Interviewer: The target is a DUF6194 domain-containing protein from Deinococcus: MPRPFLTVLRNSGGMDEQEMLTALRELFPRAEVTEAMNAFFWFAEGDERKLMPFLTLVTTDEHDRASRLSREGAYRLNFSLTPAEYASRFGPLPKARADWGVVDTGFDYAAPDRLMPHPIYAPLGWACIVRPGRESFEALVPLLRAAYERALT

The starting minibinder has 63 residues: MKKEEFVKEFKKFLKEDLGQDTDGVSNEELEKALESEKGFEKLKKKGFNVPFYPVWRKWYKKL

The predicted pose of the binder on its target:
């Protein structure tokens, strides 16, 4: 049986990529944003070395395939947490794999609208969410702002 | 900054900040990975993941 048109859009309760980019520009008007290889990278103003972003938005599977971002409308928002912020939600930071491959944290990394450890950078305290809904995004704002404020210092 | 200095800083960052084992990766391999996606794919096939590769490549290409 053919899929209904709405089945293709059933996970579209999330913010689309342009809505997310607009919301992030409004949230961080002074941050420097750089686009490279179908990803966006946020750096705090005054970060002269720009070696570590505090927030990224990835739209393809070019970097890793954990979240199946080739699906139409998929993207993953990624951001740093402190070890304490991470631990309160997920438990202690996992150990980095020697090959820096996908870490098994028990999460389905392709699931939309769920805050979870970053599939590769969880050992660095990173978390992620695939195509969040507006309510989930609003709930994340304090964590996103905290990551930005740490990058300022 | 010269490209050679950037490659050294990049390798240092991977080892010291990200804890990767860089002993098996030459500066020439890293340079090729920063110069092209083909070089990057070759490095990945050796099991070496370069975090934040797109932004590092962009910085490298500006030098």

How does it sit?

Designer: Structures and outcomes here are model predictions, so experiments might show otherwise. The binder's helix 4 lies across target strands and loops, including Phe41 and Phe43. The preceding binder loop meets target Trp100, Tyr121 and Trp126, while helix 1 reaches target Met52 and Leu124.

Interviewer: Round one is Leu18Phe, in helix 1, where leucine touches target Leu124. What happens?

Designer: It is predicted to be harmless, without a gain. The ring reaches target Met52 and Trp100 as well as Leu124, but these extra contacts apparently add little. We keep the starting design.

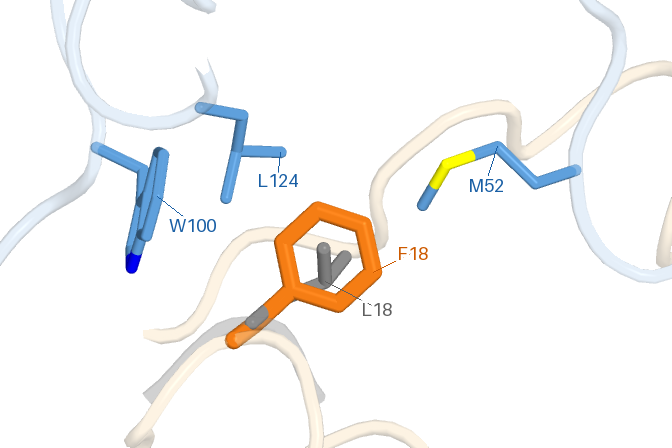
Leu18Phe near target Met52, Trp100 and Leu124, with the old side chain gray, the new one orange and target residues blue. Throughout, dashed lines are the polar contacts of just the one model drawn; the description keeps to bonds found in a majority of the models.

Interviewer: What about Gln20Leu with Val55Asn? The loop glutamine touches target Trp100, and the helix 4 valine meets target Phe41 and Phe43.

Designer: Predicted affinity decreases, and no reliable pose emerges. A polar amide may suit those aromatic rings poorly, but either mutation could be responsible.

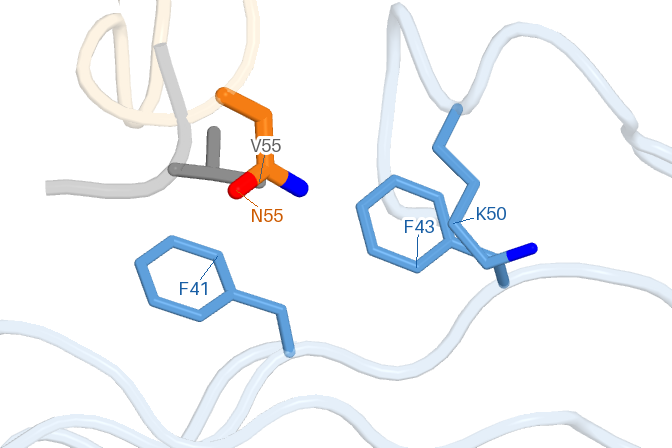
Val55Asn with target Phe41, Phe43 and Lys50.

Interviewer: And Val55Ala alone, against those same two rings?

Designer: That is predicted to be harmful, leaving the placement uncertain. Alanine offers less nonpolar surface, which this version of the interface may need.

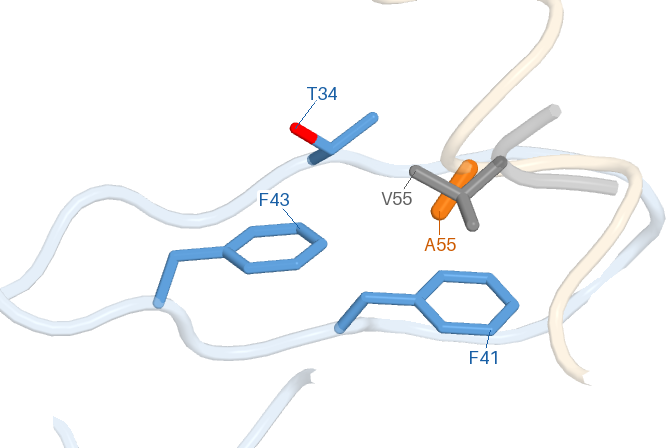
Val55Ala with target Thr34, Phe41 and Phe43.

Interviewer: Next, Gln20Leu joins Lys58Asn. Besides the glutamine's contact with target Trp100, the helix 4 lysine hydrogen-bonds to target Glu35's backbone and touches Ala36.

Designer: The pair is inferior by the score, with no dependable pose. Asparagine may be too short to replace lysine, though the effects cannot be separated.

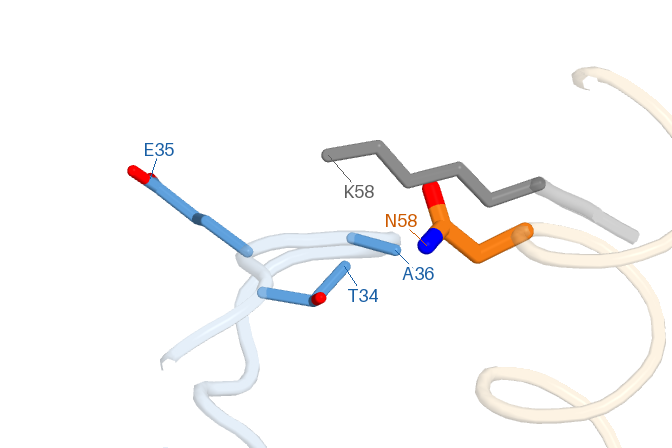
Lys58Asn with target Thr34, Glu35 and Ala36.

Interviewer: Binder loop residue Asn49 rests on target Trp100 and hydrogen-bonds to its backbone. How does Asn49Thr fare?

Designer: It is predicted to be tolerated, ranking about level. Threonine still touches Trp100 but bonds to target Tyr121 instead, plausibly an even trade. It is not kept.

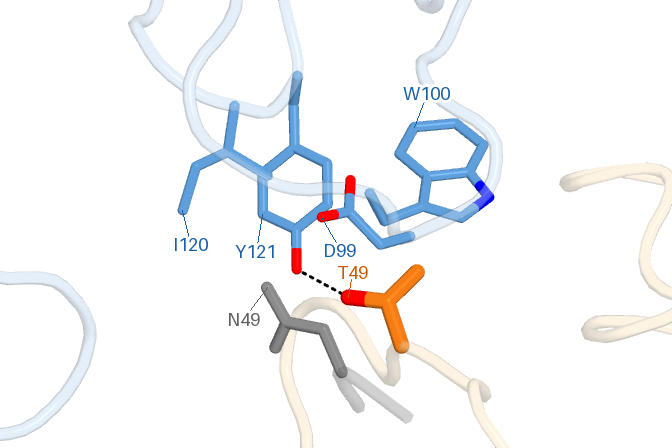
Asn49Thr with target Asp99, Trp100, Ile120 and Tyr121.

Interviewer: Phe52Leu changes a binder loop residue nestled among target Met52, Pro53, Tyr121 and Trp126. The result?

Designer: Predicted affinity decreases, and the binder has no convincing placement. Leucine is also hydrophobic, but probably cannot fill this site as a broad, flat ring does.

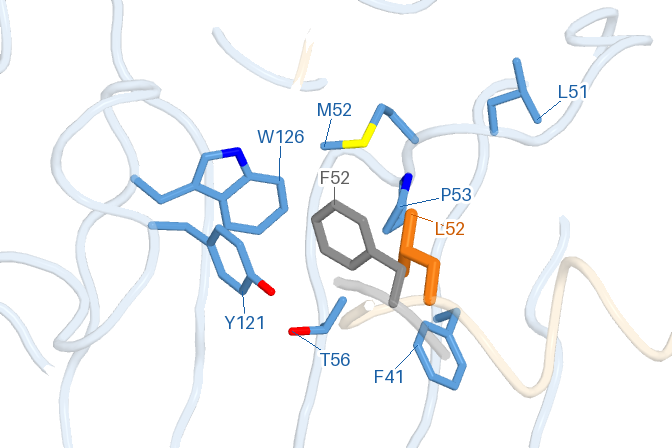
Phe52Leu among target Met52, Pro53, Tyr121 and Trp126.

Interviewer: Its neighbor, binder Pro51, leans on target Tyr121. What does Pro51Tyr do?

Designer: It is predicted to be damaging, and the pose becomes doubtful. The large ring may be hard to accommodate here.

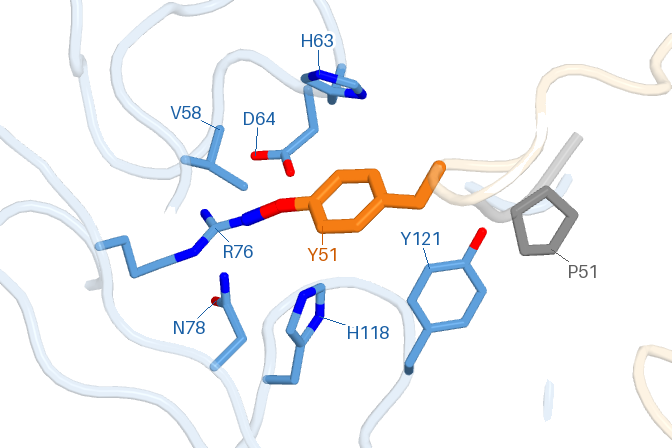
Pro51Tyr near target His63, His118 and Tyr121.

Interviewer: Now Phe13Arg, where helix 1 touches target Met52, comes with Phe52Leu at the Met52, Pro53, Tyr121 and Trp126 site.

Designer: This is inferior by the score and yields no trustworthy pose. Phe52Leu already does that alone, so we learn little about the arginine.

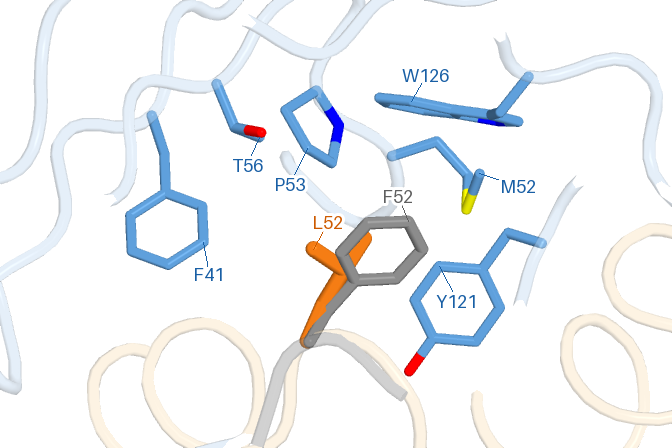
Phe52Leu with target Phe41, Met52, Tyr121 and Trp126.

Interviewer: What of Pro51Trp with Pro54Leu? The first proline touches target Tyr121, and the second, in helix 4, meets target Ala36, Met37, Phe41 and His63.

Designer: Together they are predicted to be harmful, with no settled placement. Added bulk or lost backbone rigidity could explain it, at either position. The starting design remains the best design so far.

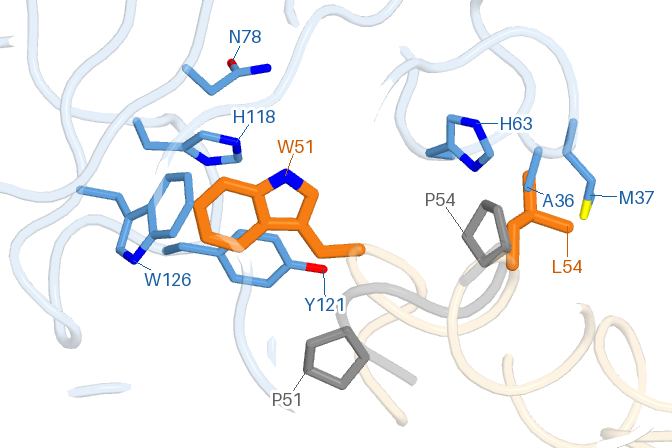
Pro51Trp and Pro54Leu laid onto the earlier design's pose, near target Ala36, Met37, His63 and Tyr121.

Interviewer: Round ten combines Phe6Tyr and Pro51Ile. The helix 1 phenylalanine has no consistent target contact, and the proline lies against target Tyr121.

Designer: Predicted affinity increases, and both mutations carry forward. Binder Tyr6 hydrogen-bonds to target Arg49's backbone and touches Arg49 and Leu51, while binder Ile51 keeps the Tyr121 contact. Binder Glu9, Phe13 and Val55 gain contacts with target Arg49, Leu51 and Thr34, respectively. Binder Asn49 loses its bond to target Trp100, and binder Pro54 leaves target Phe41 and His63. Helix 1 may be better anchored, but neither mutation can take sole credit.

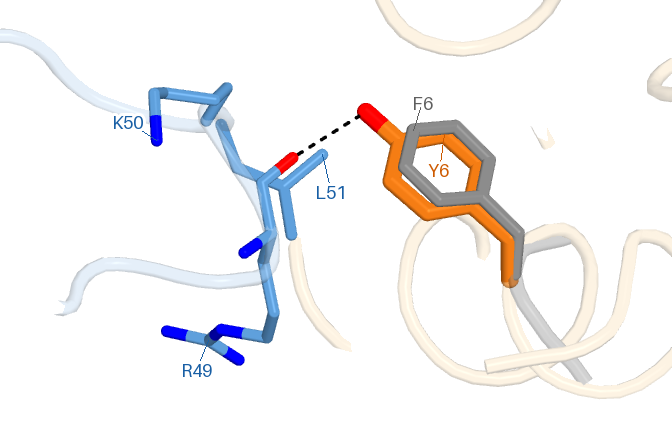
Phe6Tyr with target Arg49, Lys50 and Leu51, the old binder laid onto the new pose.

Interviewer: Binder Asn49 now touches target Trp100 and Tyr121, hydrogen-bonding to the latter. What about Asn49Pro?

Designer: It is far superior by the score, and we keep it. Proline retains both ring contacts, and the backbones of binder Gly47 and Ile51 gain hydrogen bonds to target Trp100 and Tyr121, respectively. Unlike asparagine or threonine, proline locks its own backbone, which may hold the loop in a suitable shape.

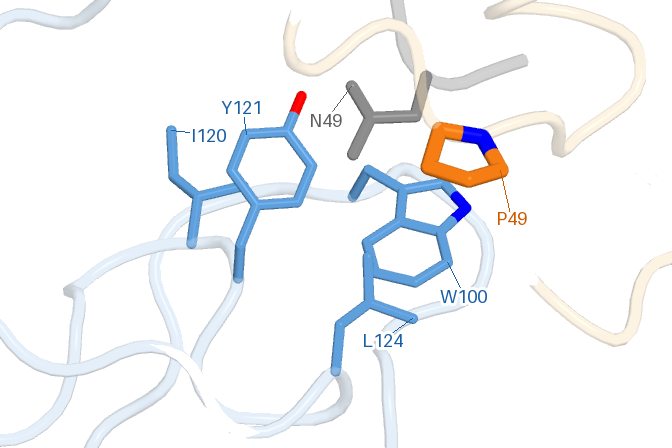
Asn49Pro with target Trp100, Ile120, Tyr121 and Leu124.

Interviewer: Val55Ala returns, with the valine now touching target Thr34, Phe41 and Phe43. What happens here?

Designer: This time it is predicted to be helpful, and joins the best design so far. Alanine keeps both phenylalanine contacts but leaves Thr34, and binder Phe52 reaches target Thr56. With the loop and helix 1 altered, a smaller residue may let the binder settle closer, something the starting design apparently could not exploit.

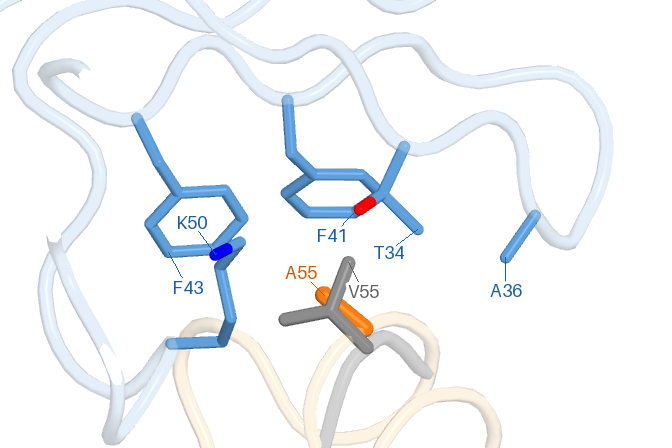
Val55Ala with target Thr34, Ala36, Phe41 and Phe43.

Interviewer: Lys42Glu reverses a charge in helix 3, where the lysine makes no lasting target contact. Does it matter?

Designer: Predicted affinity is essentially unchanged. Glutamate also stays clear of the target, which probably explains it. Lysine stays.

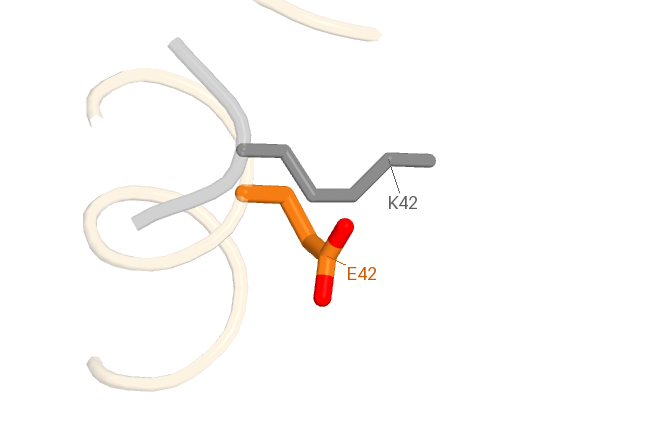
Lys42Glu, with no target residue close enough to draw.

Interviewer: Then Phe13Tyr with Gln20Arg? The phenylalanine sits on target Leu51 and Met52, while the glutamine only grazes target Trp100.

Designer: They are predicted to be severely damaging, with no credible pose. A hydroxyl on that greasy patch, or a positive charge near target Arg49 and Arg97, could be at fault.

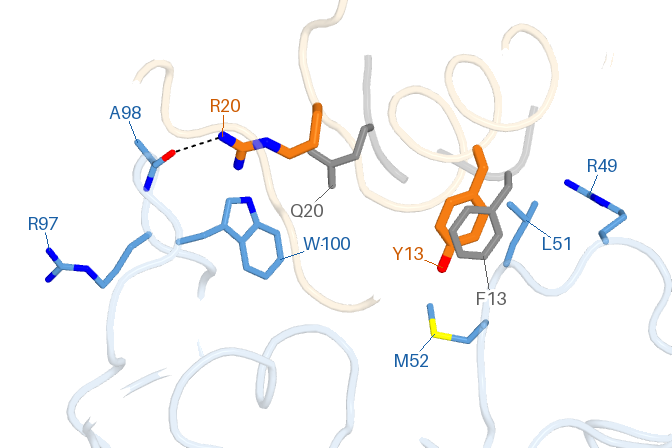
Phe13Tyr and Gln20Arg near target Arg49, Leu51, Met52, Arg97 and Trp100.

Interviewer: Phe10Val comes with Lys46Arg. The helix 1 ring touches target Leu51, and the helix 3 lysine has no regular target partner.

Designer: Predicted affinity decreases sharply. Valine scarcely reaches Leu51, and arginine finds no partner. Binder Trp56 gains a bond to target Lys50's backbone, but the binder loses Asp17's salt bridge to target Arg49, Gly47's bond to target Trp100 and Phe52's contact with target Thr56. Removing the ring is the likelier cause, though it is not tested alone.

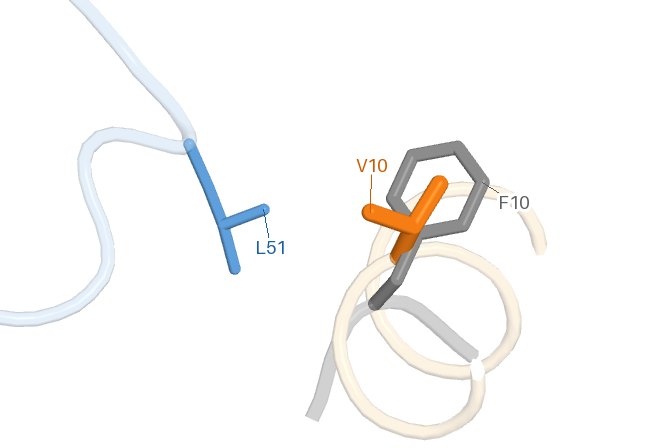
Phe10Val beside target Leu51.

Interviewer: What about Asp17Asn, at the helix 1 residue making that salt bridge with target Arg49?

Designer: It is far inferior by the score. The bridge disappears, asparagine just brushes target Leu124, and binder Leu18 now rests on Leu124. Since the two side chains are similar in size, the missing negative charge probably matters.

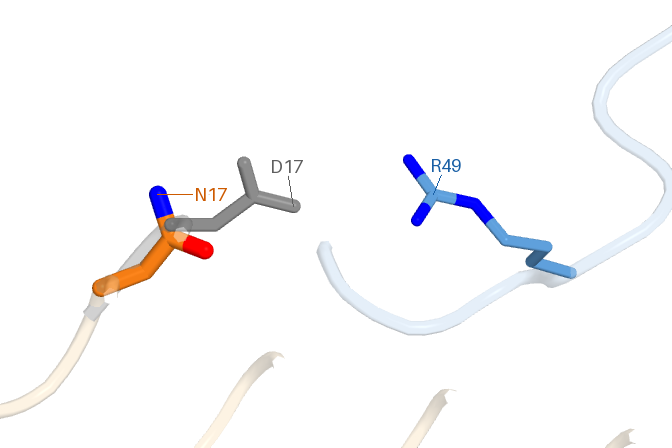
Asp17Asn beside target Arg49.

Interviewer: Leu18Phe comes up again, with the leucine now only skimming target Met52 and Leu124.

Designer: Here it is predicted to be very harmful. The ring contacts both, but binder Asp17 loses its bridge to target Arg49. The bulk may dislodge that pairing, which the starting design did not have to lose.

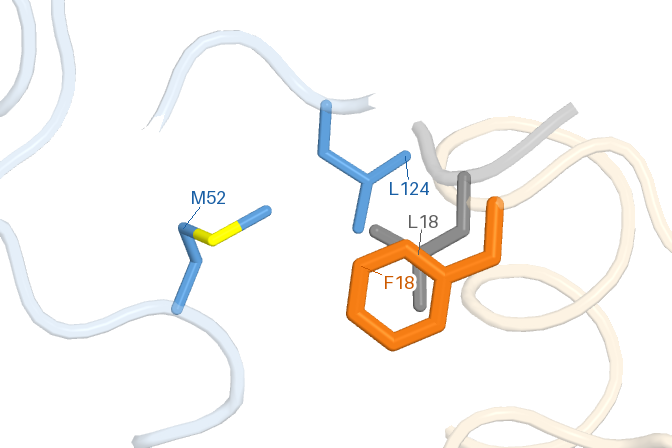
Leu18Phe with target Met52 and Leu124.

Interviewer: And Gln20Val alone, replacing that faint touch on target Trp100?

Designer: Predicted affinity decreases. Valine makes no persistent contact, and the bridge from binder Asp17 to target Arg49 is lost again. The contacts do not show why, though this loop may help position helix 1.

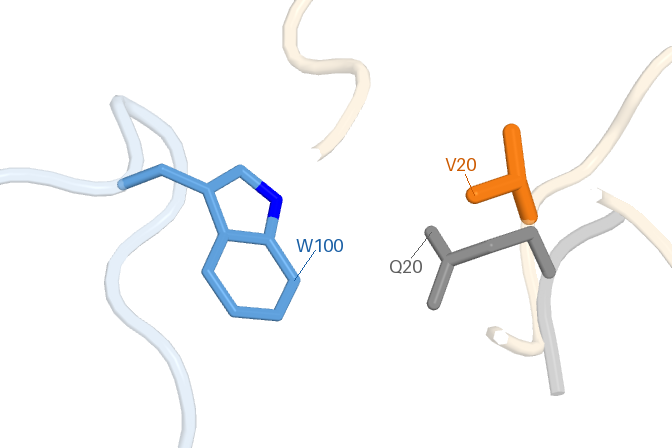
Gln20Val near target Trp100.

Interviewer: Tyr6Phe removes the hydroxyl from the residue that bonds to target Arg49's backbone and touches Arg49 and Leu51. How does it fare?

Designer: It is far inferior by the score, and no firm pose remains. With only the hydroxyl changed, that hydrogen bond appears to be a key anchor in this design.

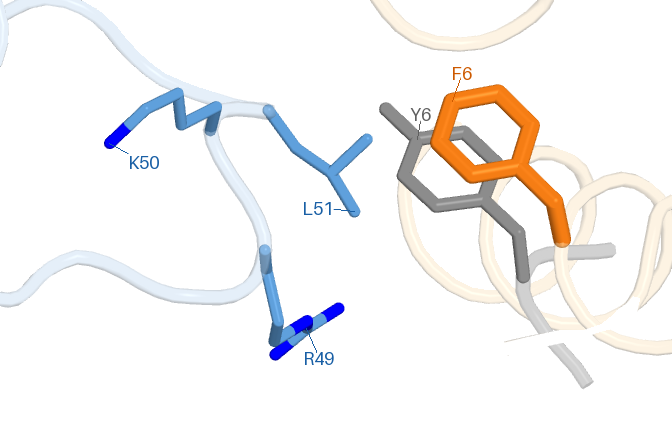
Tyr6Phe with target Arg49, Lys50 and Leu51.

Interviewer: Which design is best overall?

Designer: The one from round twelve, carrying Phe6Tyr, Asn49Pro, Pro51Ile and Val55Ala. It is far superior to the start by the score, with a confidently predicted interface.

Its sequence is: MKKEEYVKEFKKFLKEDLGQDTDGVSNEELEKALESEKGFEKLKKKGFPVIFYPAWRKWYKKL

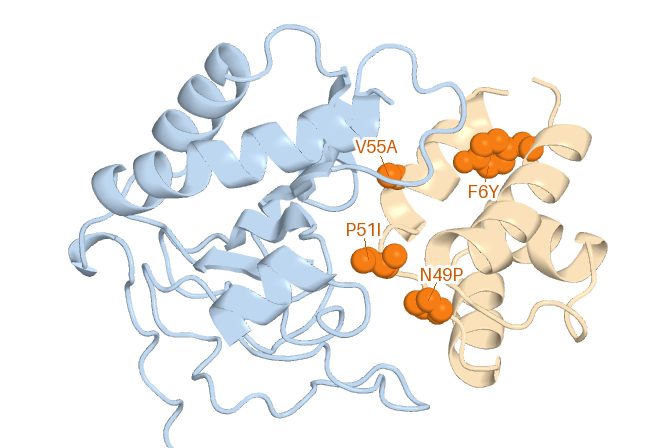
The whole final complex, with the target pale blue, the binder pale orange and side chains that differ from the start as orange spheres.

Interviewer: What does this target want from a binder?

Designer: The predictions favor a helix 1 that holds target Arg49, using binder Tyr6 for a backbone hydrogen bond and the acidic Glu9 and Asp17 for salt bridges. Alongside, binder Phe10 and Phe13 cover the nonpolar patch at target Leu51 and Met52.

In the binder loop, they favor rigid Pro49 against target Trp100 and Tyr121, aliphatic Ile51 against target Tyr121 and Trp126, and aromatic Phe52 among target Phe41, Met52, Pro53 and Trp126. Helix 4 does best with small Ala55 over target Phe41 and Phe43, once the other mutations are present. Binder Trp56, Lys58 and Trp59 add bonds to the target backbone, though none is tested alone.

They argue against large aromatics at binder position 51, shrinking binder Phe52, removing Tyr6's hydroxyl or Asp17's charge, and changes at binder positions 18 and 20 that disturb the salt bridge to target Arg49.